Biochemist: The target is a HicB-like antitoxin domain protein from Pantoea, with this sequence: MRYPIYIHRTDTGTYSGFVPDIQGCFFAGDTFNKTIEDAASAIDAHVEFTVNEGGRIPVARTFEIYADDPDCQGGTWAYIDVDLSKYDGRSVN

The starting design is a 77-residue minibinder: MDEELREELLEQIEELYDELSEYVDNVVVSLEDGTLSLELGDVIFMNPVKDENWESGMENFIEAMEEVLKEIEEAAQ

Modelled complex:
Amino acid sequence: MRYPIYIHRTDTGTYSGFVPDIQGCFFAGDTFNKTIEDAASAIDAHVEFTVNEGGRIPVARTFEIYADDPDCQGGTWAYIDVDLSKYDGRSVN
Amino acid sequence: MDEELREELLEQIEELYDELSEYVDNVVVSLEDGTLSLELGDVIFMNPVKDENWESGMENFIEAMEEVLKEIEEAAQ
């Protein structure tokens, strides 16, 4: 599953961001690479919680849907591929 | 559009692409539909560069390339 994520640099020179397709899915890191790793971990945790509550894996859209959002200006978009196959299909817990 | 500045920024991107390619196989940089993309492993970075904010979009893309290169160089130490 490939989610668009939005990344921006903070006032202290670290990174933070969010996943627009997953409400409340925030991430951060001291380096660009650690921030990408934290984003992948955050997506996995939010999807795990959603599936455990009987929900479905959130639909991954494209970044262009959000490109004009005022909250998404001045940073960088990324697509990360997160393996969610362990939640694939009808596993409700 | 400031063509000289755009060409200078594209040259910087090409130099950064060459440097990244020394460390990482299958690095891809592309410009399609007004979006600069860097593919590196299973991650793709993107910055829109097709509107009035094209300069800041290219500068942000260069910054992302520079940070990734810096992190790879440090890990190689």

How does it sit?

Structural biologist: All the structures and binding outcomes here are computed, not measured. The binder's third strand, V43 to P48, lies along a target strand, pairing backbones with W77 and Y79. Its side chains reach the target's F32, I36, F63 and I80, among others. The binder's second helix runs past the target's R9, Y15 and T31 to N33. This design is our first reference, meaning the best so far, on which each variant is built.

Biochemist: N60D with E67K: good idea or bad idea for binding?

Structural biologist: Both are in the second helix. N60 grazes the target's G74 to T76, while E67 rests on its Y15 and hydrogen-bonds to it. Bad idea: predicted binding drops sharply, and no reliable pose emerges. Lysine may be repelled by the target's nearby R9, but the new charge at 60 could also contribute.

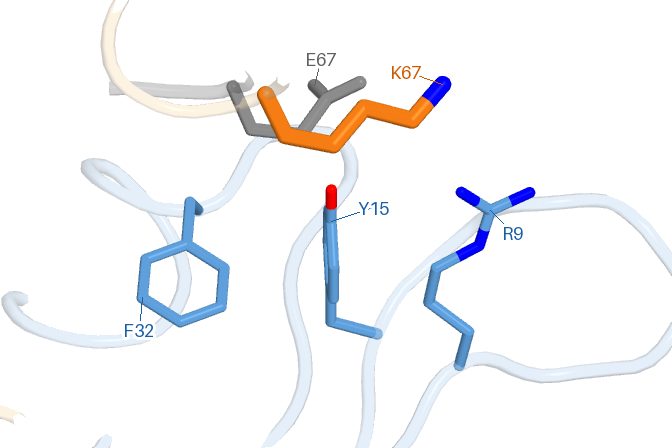
E67K near R9, Y15 and F32, with the old side chain gray, the new one orange and target residues blue. These views use one predicted model apiece and draw its polar contacts as dashes; the text counts only contacts that most of the models share.

Biochemist: Is L31V with E67Q favourable or unfavourable?

Structural biologist: L31, in the first strand, has no lasting target contact, and E67 holds the target's Y15. Unfavourable, by prediction, and the binder finds no convincing placement. Shrinking L31 might disturb the binder's own packing, but I can't separate that from the change at 67.

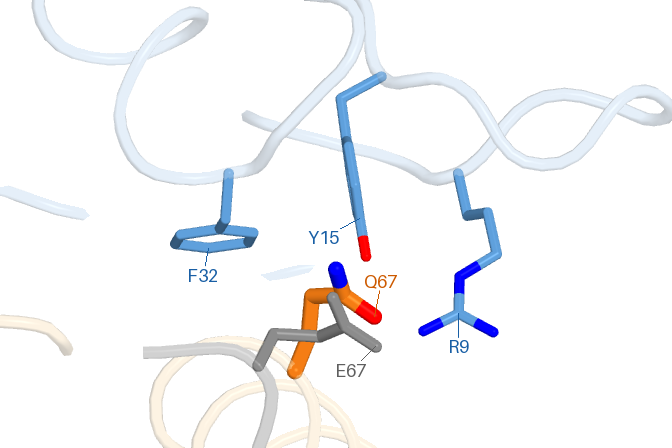
E67Q beside the target's R9, Y15 and F32.

Biochemist: How does N60T with E71Y stack up against the reference?

Structural biologist: N60 only brushes the target. E71, further along the helix, lies against the target's T31 and F32 and hydrogen-bonds to the backbone of F32 and N33. The variant is predicted to fall behind. T60 gains a bond to the target's G74 backbone, but Y71 merely leans on N33. A carboxylate suits exposed backbone NH groups, so losing it is a plausible cost.

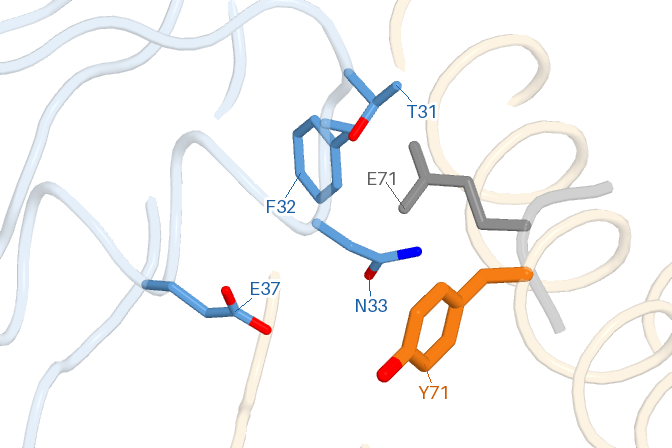
E71Y with the target's T31, F32, N33 and E37.

Biochemist: Is N47L a good idea?

Structural biologist: N47, in the pairing strand, hydrogen-bonds to the target's G75 backbone and sits against T76. A bad idea, as modelled: binding drops and the pose becomes uncertain. Leucine is similar in size but can't make that bond, which suggests this spot needs the polar amide.

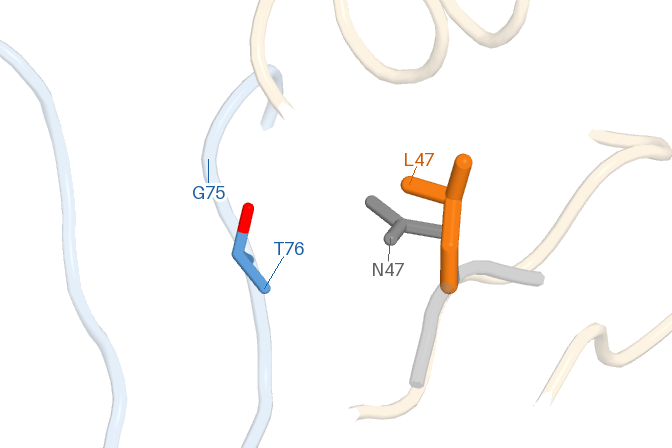
N47L next to the target's G75 and T76.

Biochemist: Would you call M46I with E67Q favourable or unfavourable?

Structural biologist: M46 pairs backbones with the target's W77 and touches F63, W77, A78 and Y79. E67 is on the target's Y15. Favourable in the prediction, so this becomes the reference. I46 keeps everything except A78, and Q67 keeps the Y15 bond while adding contact with F32. Beta-branched isoleucine may steady the strand, and a neutral amide may sit better beside F32, though neither can be credited alone. Glutamine at 67 is evidently compatible with docking, which casts some suspicion on L31V earlier.

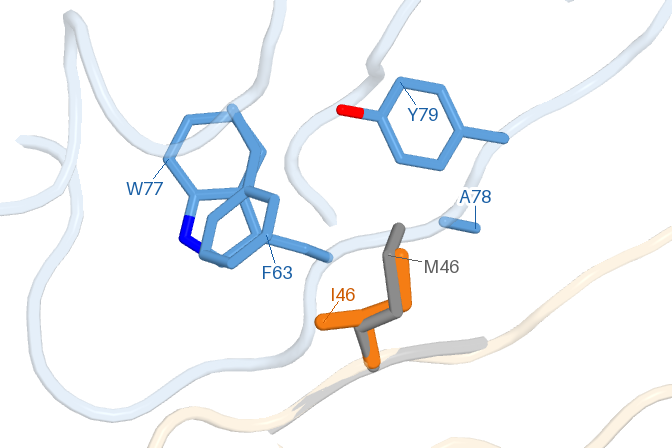
M46I among the target's F63, W77, A78 and Y79.

Biochemist: Where does F45Y with N47T stand against that new reference?

Structural biologist: F45 nestles among the target's F32, I36, T76 and A78, and N47 bonds to its G75. Behind it in computed binding. Y45 loses T76, T47 has no stable contact, and the binder's V43 leaves I80. Threonine is probably too short to replace the amide, and tyrosine's hydroxyl may be unwelcome in a greasy patch.

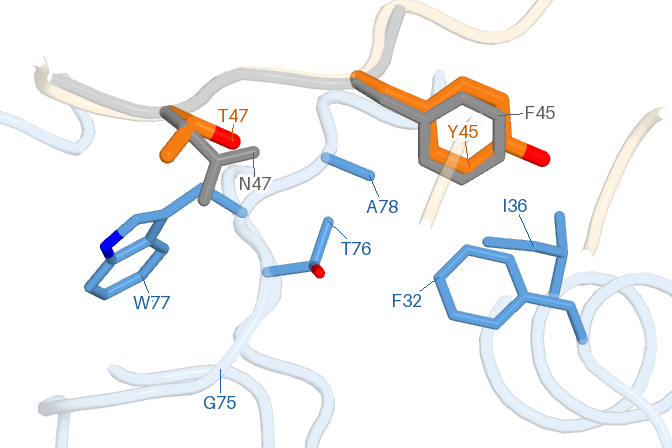
F45Y and N47T with the target's F32, I36 and G75 to A78.

Biochemist: And K50R, good idea or bad?

Structural biologist: K50 is in a binder loop, with no persistent target contact. Neither, really: predicted binding holds about steady. Arginine keeps the charge and finds no partner either, so we keep the reference.

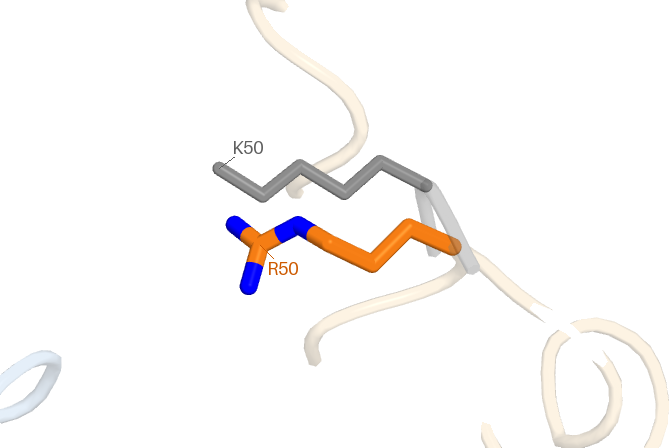
K50R, with no target residue close enough to be drawn.

Biochemist: Tell me whether P48A is favourable.

Structural biologist: P48 sits at the end of the pairing strand, against the target's F63. The prediction is unfavourable. Alanine loses that contact, and the binder's V43 comes away from I80. Proline's ring probably supplies both a nonpolar surface and a backbone restraint that helps position the strand.

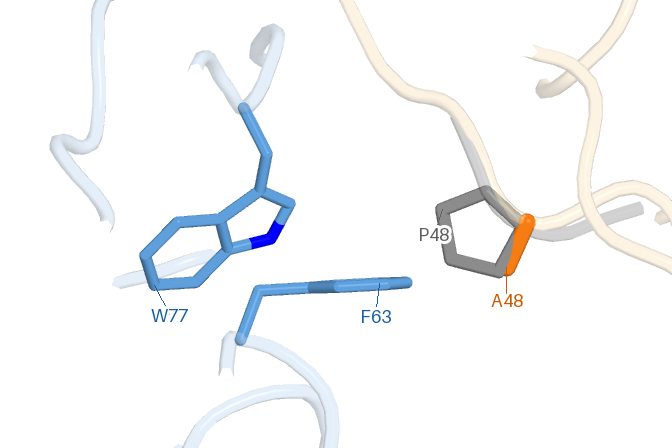
P48A near the target's F63 and W77.

Biochemist: How does I44M compare with the reference?

Structural biologist: I44 engages the target through a backbone hydrogen bond with Y79. The two designs are modelled as roughly level. Methionine keeps that bond and lies against Y79, while the binder's T35 loses F63. Extra nonpolar contact here seems to buy little, and the edit isn't kept.

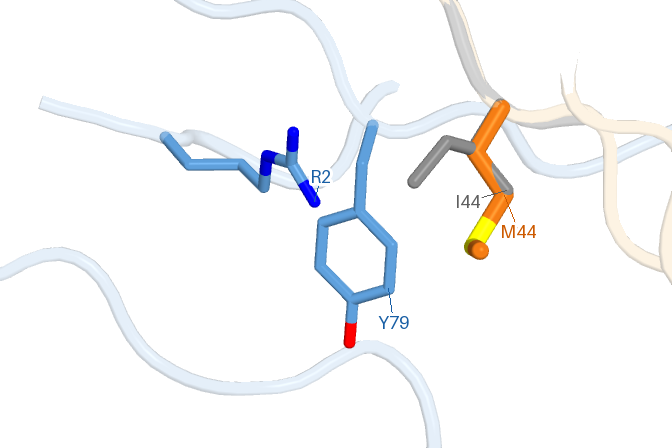
I44M beside the target's R2 and Y79.

Biochemist: Good idea or bad to make Q67Y?

Structural biologist: Q67 hydrogen-bonds to the target's Y15 and touches both Y15 and F32. Bad idea; binding is expected to drop. Tyrosine still touches both rings but loses the hydrogen bond, and the binder's T35 and F45 lose F63 and T76 respectively. Its rigid bulk may nudge the interface out of place.

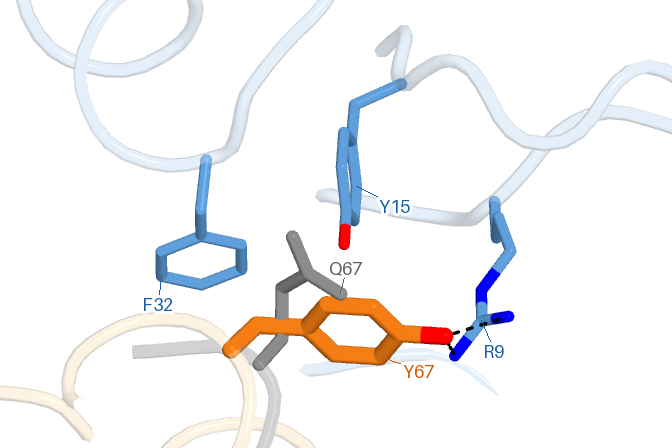
Q67Y with the target's R9, Y15 and F32.

Biochemist: Is F45V with N47T favourable or not?

Structural biologist: F45 fills the patch around the target's F32 and A78, and N47 holds its G75 backbone. Strongly unfavourable by prediction, with no trustworthy pose. The earlier variant with T47 still docked with tyrosine at 45, so a large ring there appears important. Valine would probably leave a hollow.

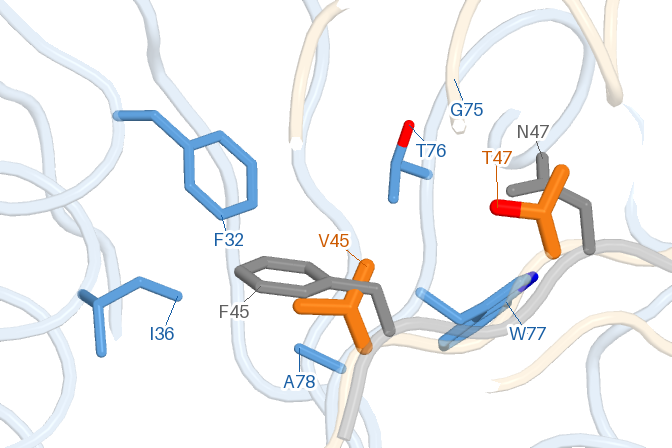
F45V and N47T with the target's F32, I36 and G75 to A78.

Biochemist: How does I44R with Q67H stack up?

Structural biologist: I44 pairs backbones with the target's Y79, and Q67 meets its Y15 and F32. Far behind in predicted binding, without a dependable pose. Arginine would put a positive charge near the target's R2, and histidine may fit poorly where the flexible glutamine was. Either could be responsible.

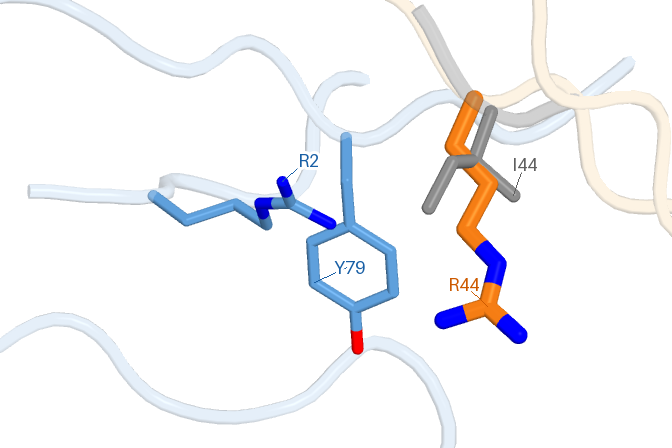
I44R near the target's R2 and Y79.

Biochemist: What about L9F with N60S, good idea or bad?

Structural biologist: L9, in the first helix, makes no regular target contact. In this reference, N60 hydrogen-bonds to the target's G75 backbone. Bad idea, with lower computed binding. Serine bonds to G74 instead, F9 stays off the target, and the binder loses its T35 contact with F63 and its Q67 bond to Y15. The shorter serine or a bulkier residue in the first helix might shift the fit.

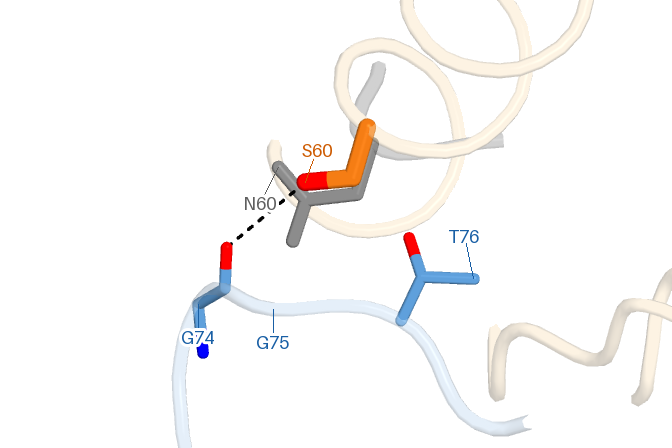
N60S beside the target's G74, G75 and T76.

Biochemist: Favourable or unfavourable for I46Q with P48A?

Structural biologist: I46 lies against the target's F63, W77 and Y79, and P48 shares F63. Unfavourable, as predicted. Q46 keeps the backbone pairing but stops packing against W77, while A48 does touch F63 this time. A polar amide probably suits that aromatic surface less well, but P48A is already a predicted loss alone, so glutamine's share is unclear.

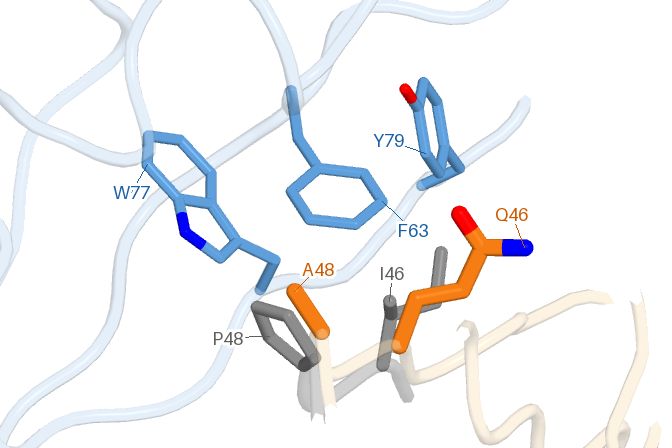
I46Q and P48A with the target's F63, W77 and Y79.

Biochemist: Does V43I with N47Q come out ahead or behind?

Structural biologist: V43 touches the target's I36 and I80, and N47 its G75 and T76. Behind, in the modelling. I43 keeps only I36, and Q47 merely skims its partners, without the hydrogen bond. The binder's F45 also loses I36 and T76, and Q67 loses F32. Each edit adds just a carbon, which suggests a tight fit at one or both positions.

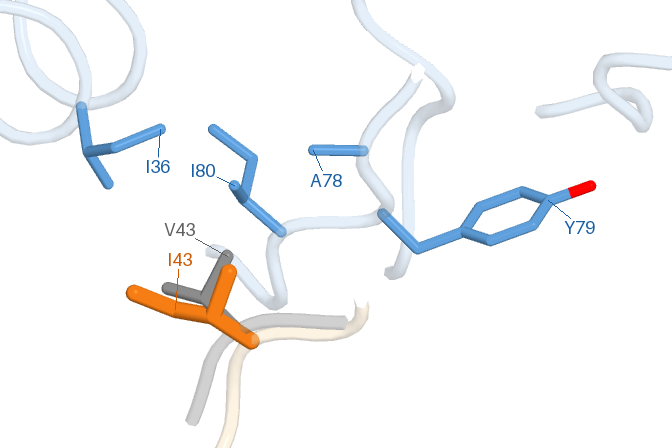
V43I among the target's I36, A78, Y79 and I80.

Biochemist: P48F with Q67M: a good idea?

Structural biologist: P48 rests on the target's F63, and Q67 on its Y15 and F32. A very bad one for predicted binding, and no credible pose forms. Phenylalanine may crowd the end of the strand while removing proline's restraint, and methionine gives up the polar tip at 67. Without a pose, that remains guesswork.

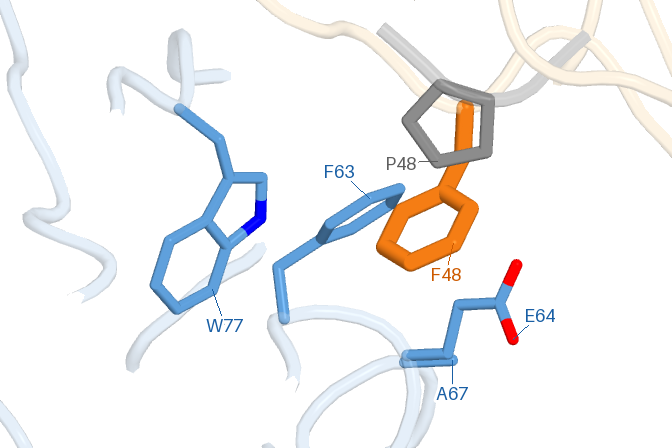
P48F near the target's F63, E64, A67 and W77.

Biochemist: Which way does N60S with Q67E go?

Structural biologist: N60 bonds to the target's G75 backbone and Q67 to its Y15. It's computed to be unfavourable. Serine again switches to G74, and E67 touches only F32. The binder's T35 and P48 lose F63, and V43 loses I36. Glutamate does bond to Y15 in the starting design, so this may reflect a shifted pose, with serine possibly contributing.

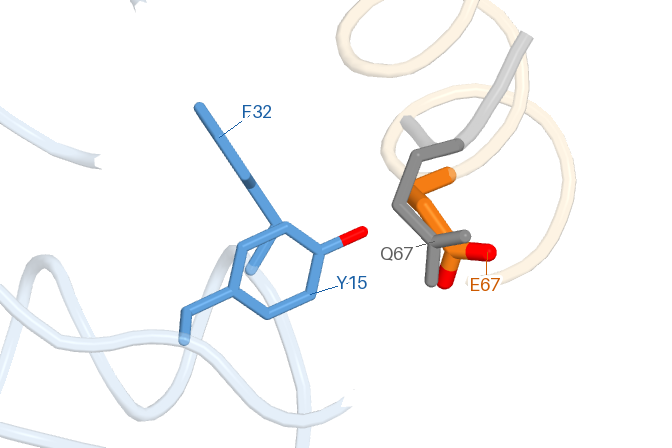
Q67E beside the target's Y15 and F32.

Biochemist: How does A64V measure up to the reference?

Structural biologist: A64, in the second helix, touches the target's F32. The variant is predicted to be ahead, and becomes the reference. Valine reaches both F32 and T76, and the binder's I46 backbone gains a hydrogen bond to T76. The added methyl groups probably fill spare room. F45 loses T76 and Q67 loses its bond to Y15, so that bond appears dispensable.

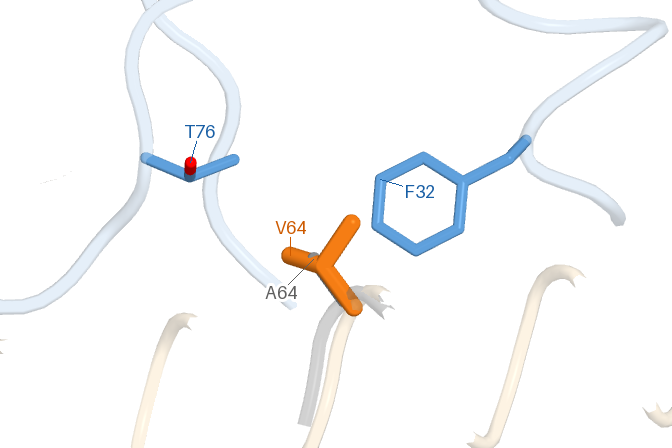
A64V with the target's F32 and T76.

Biochemist: M1S with I44E, good idea or bad?

Structural biologist: M1, at the binder's tip, has no sustained target contact, and I44 pairs backbones with the target's Y79. Good idea: predicted affinity rises, and both edits are kept. E44 retains the pairing, lies against Y79 and forms a salt bridge with the target's R2, while S1 stays clear. Charge pairing is the likely reason, consistent with methionine's neutral result and the poor arginine variant, though I44E isn't tested alone.

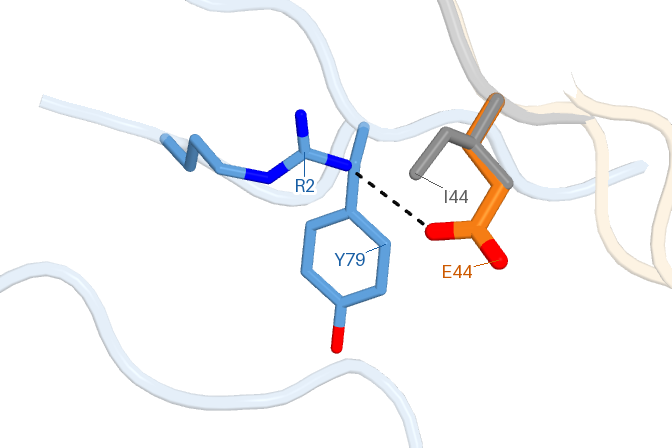
I44E beside the target's R2 and Y79.

Biochemist: Which design is best overall?

Structural biologist: That one, carrying M1S, I44E, M46I, A64V and E67Q. It is predicted to bind far better than the start, with a confidently modelled interface. Its sequence is: SDEELREELLEQIEELYDELSEYVDNVVVSLEDGTLSLELGDVEFINPVKDENWESGMENFIEVMEQVLKEIEEAAQ

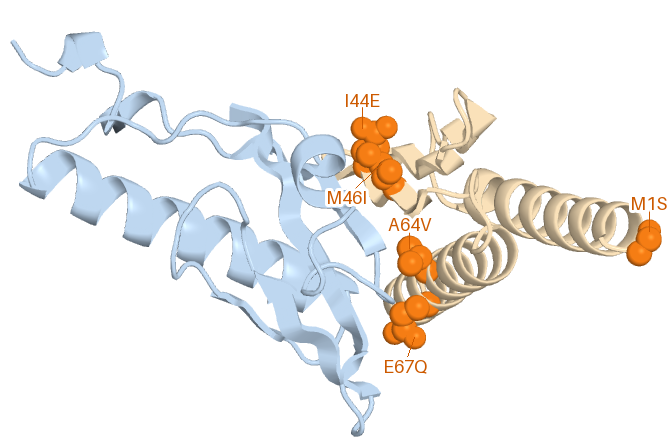
The final complex, with the target pale blue, the binder pale orange and side chains that differ from the start as orange spheres.

Biochemist: So what does this target want from a binder?

Structural biologist: The predictions favor a strand paired with the target's W77 and Y79, with closely fitted side chains. That means a compact valine at 43 for I36 and I80, an acid at 44 for R2, and phenylalanine at 45 for F32 and A78. Then come a nonpolar isoleucine at 46 for the aromatic surface, asparagine at 47 for G75 and T76, and proline at 48 for F63.

On the binder's helix, they favor valine at 64 against the target's F32 and T76, glutamine at 67 against Y15 and F32, and glutamate at 71 for the backbone of F32 and N33. No variant that replaces N60 comes out ahead.

The clearest things to avoid are leucine at 47, alanine at 48 and tyrosine at 67, each a predicted loss alone. Paired edits also warn, less certainly, against positive charge near the target's R2 or R9, a small side chain at 45, and large rings at 48 or 71.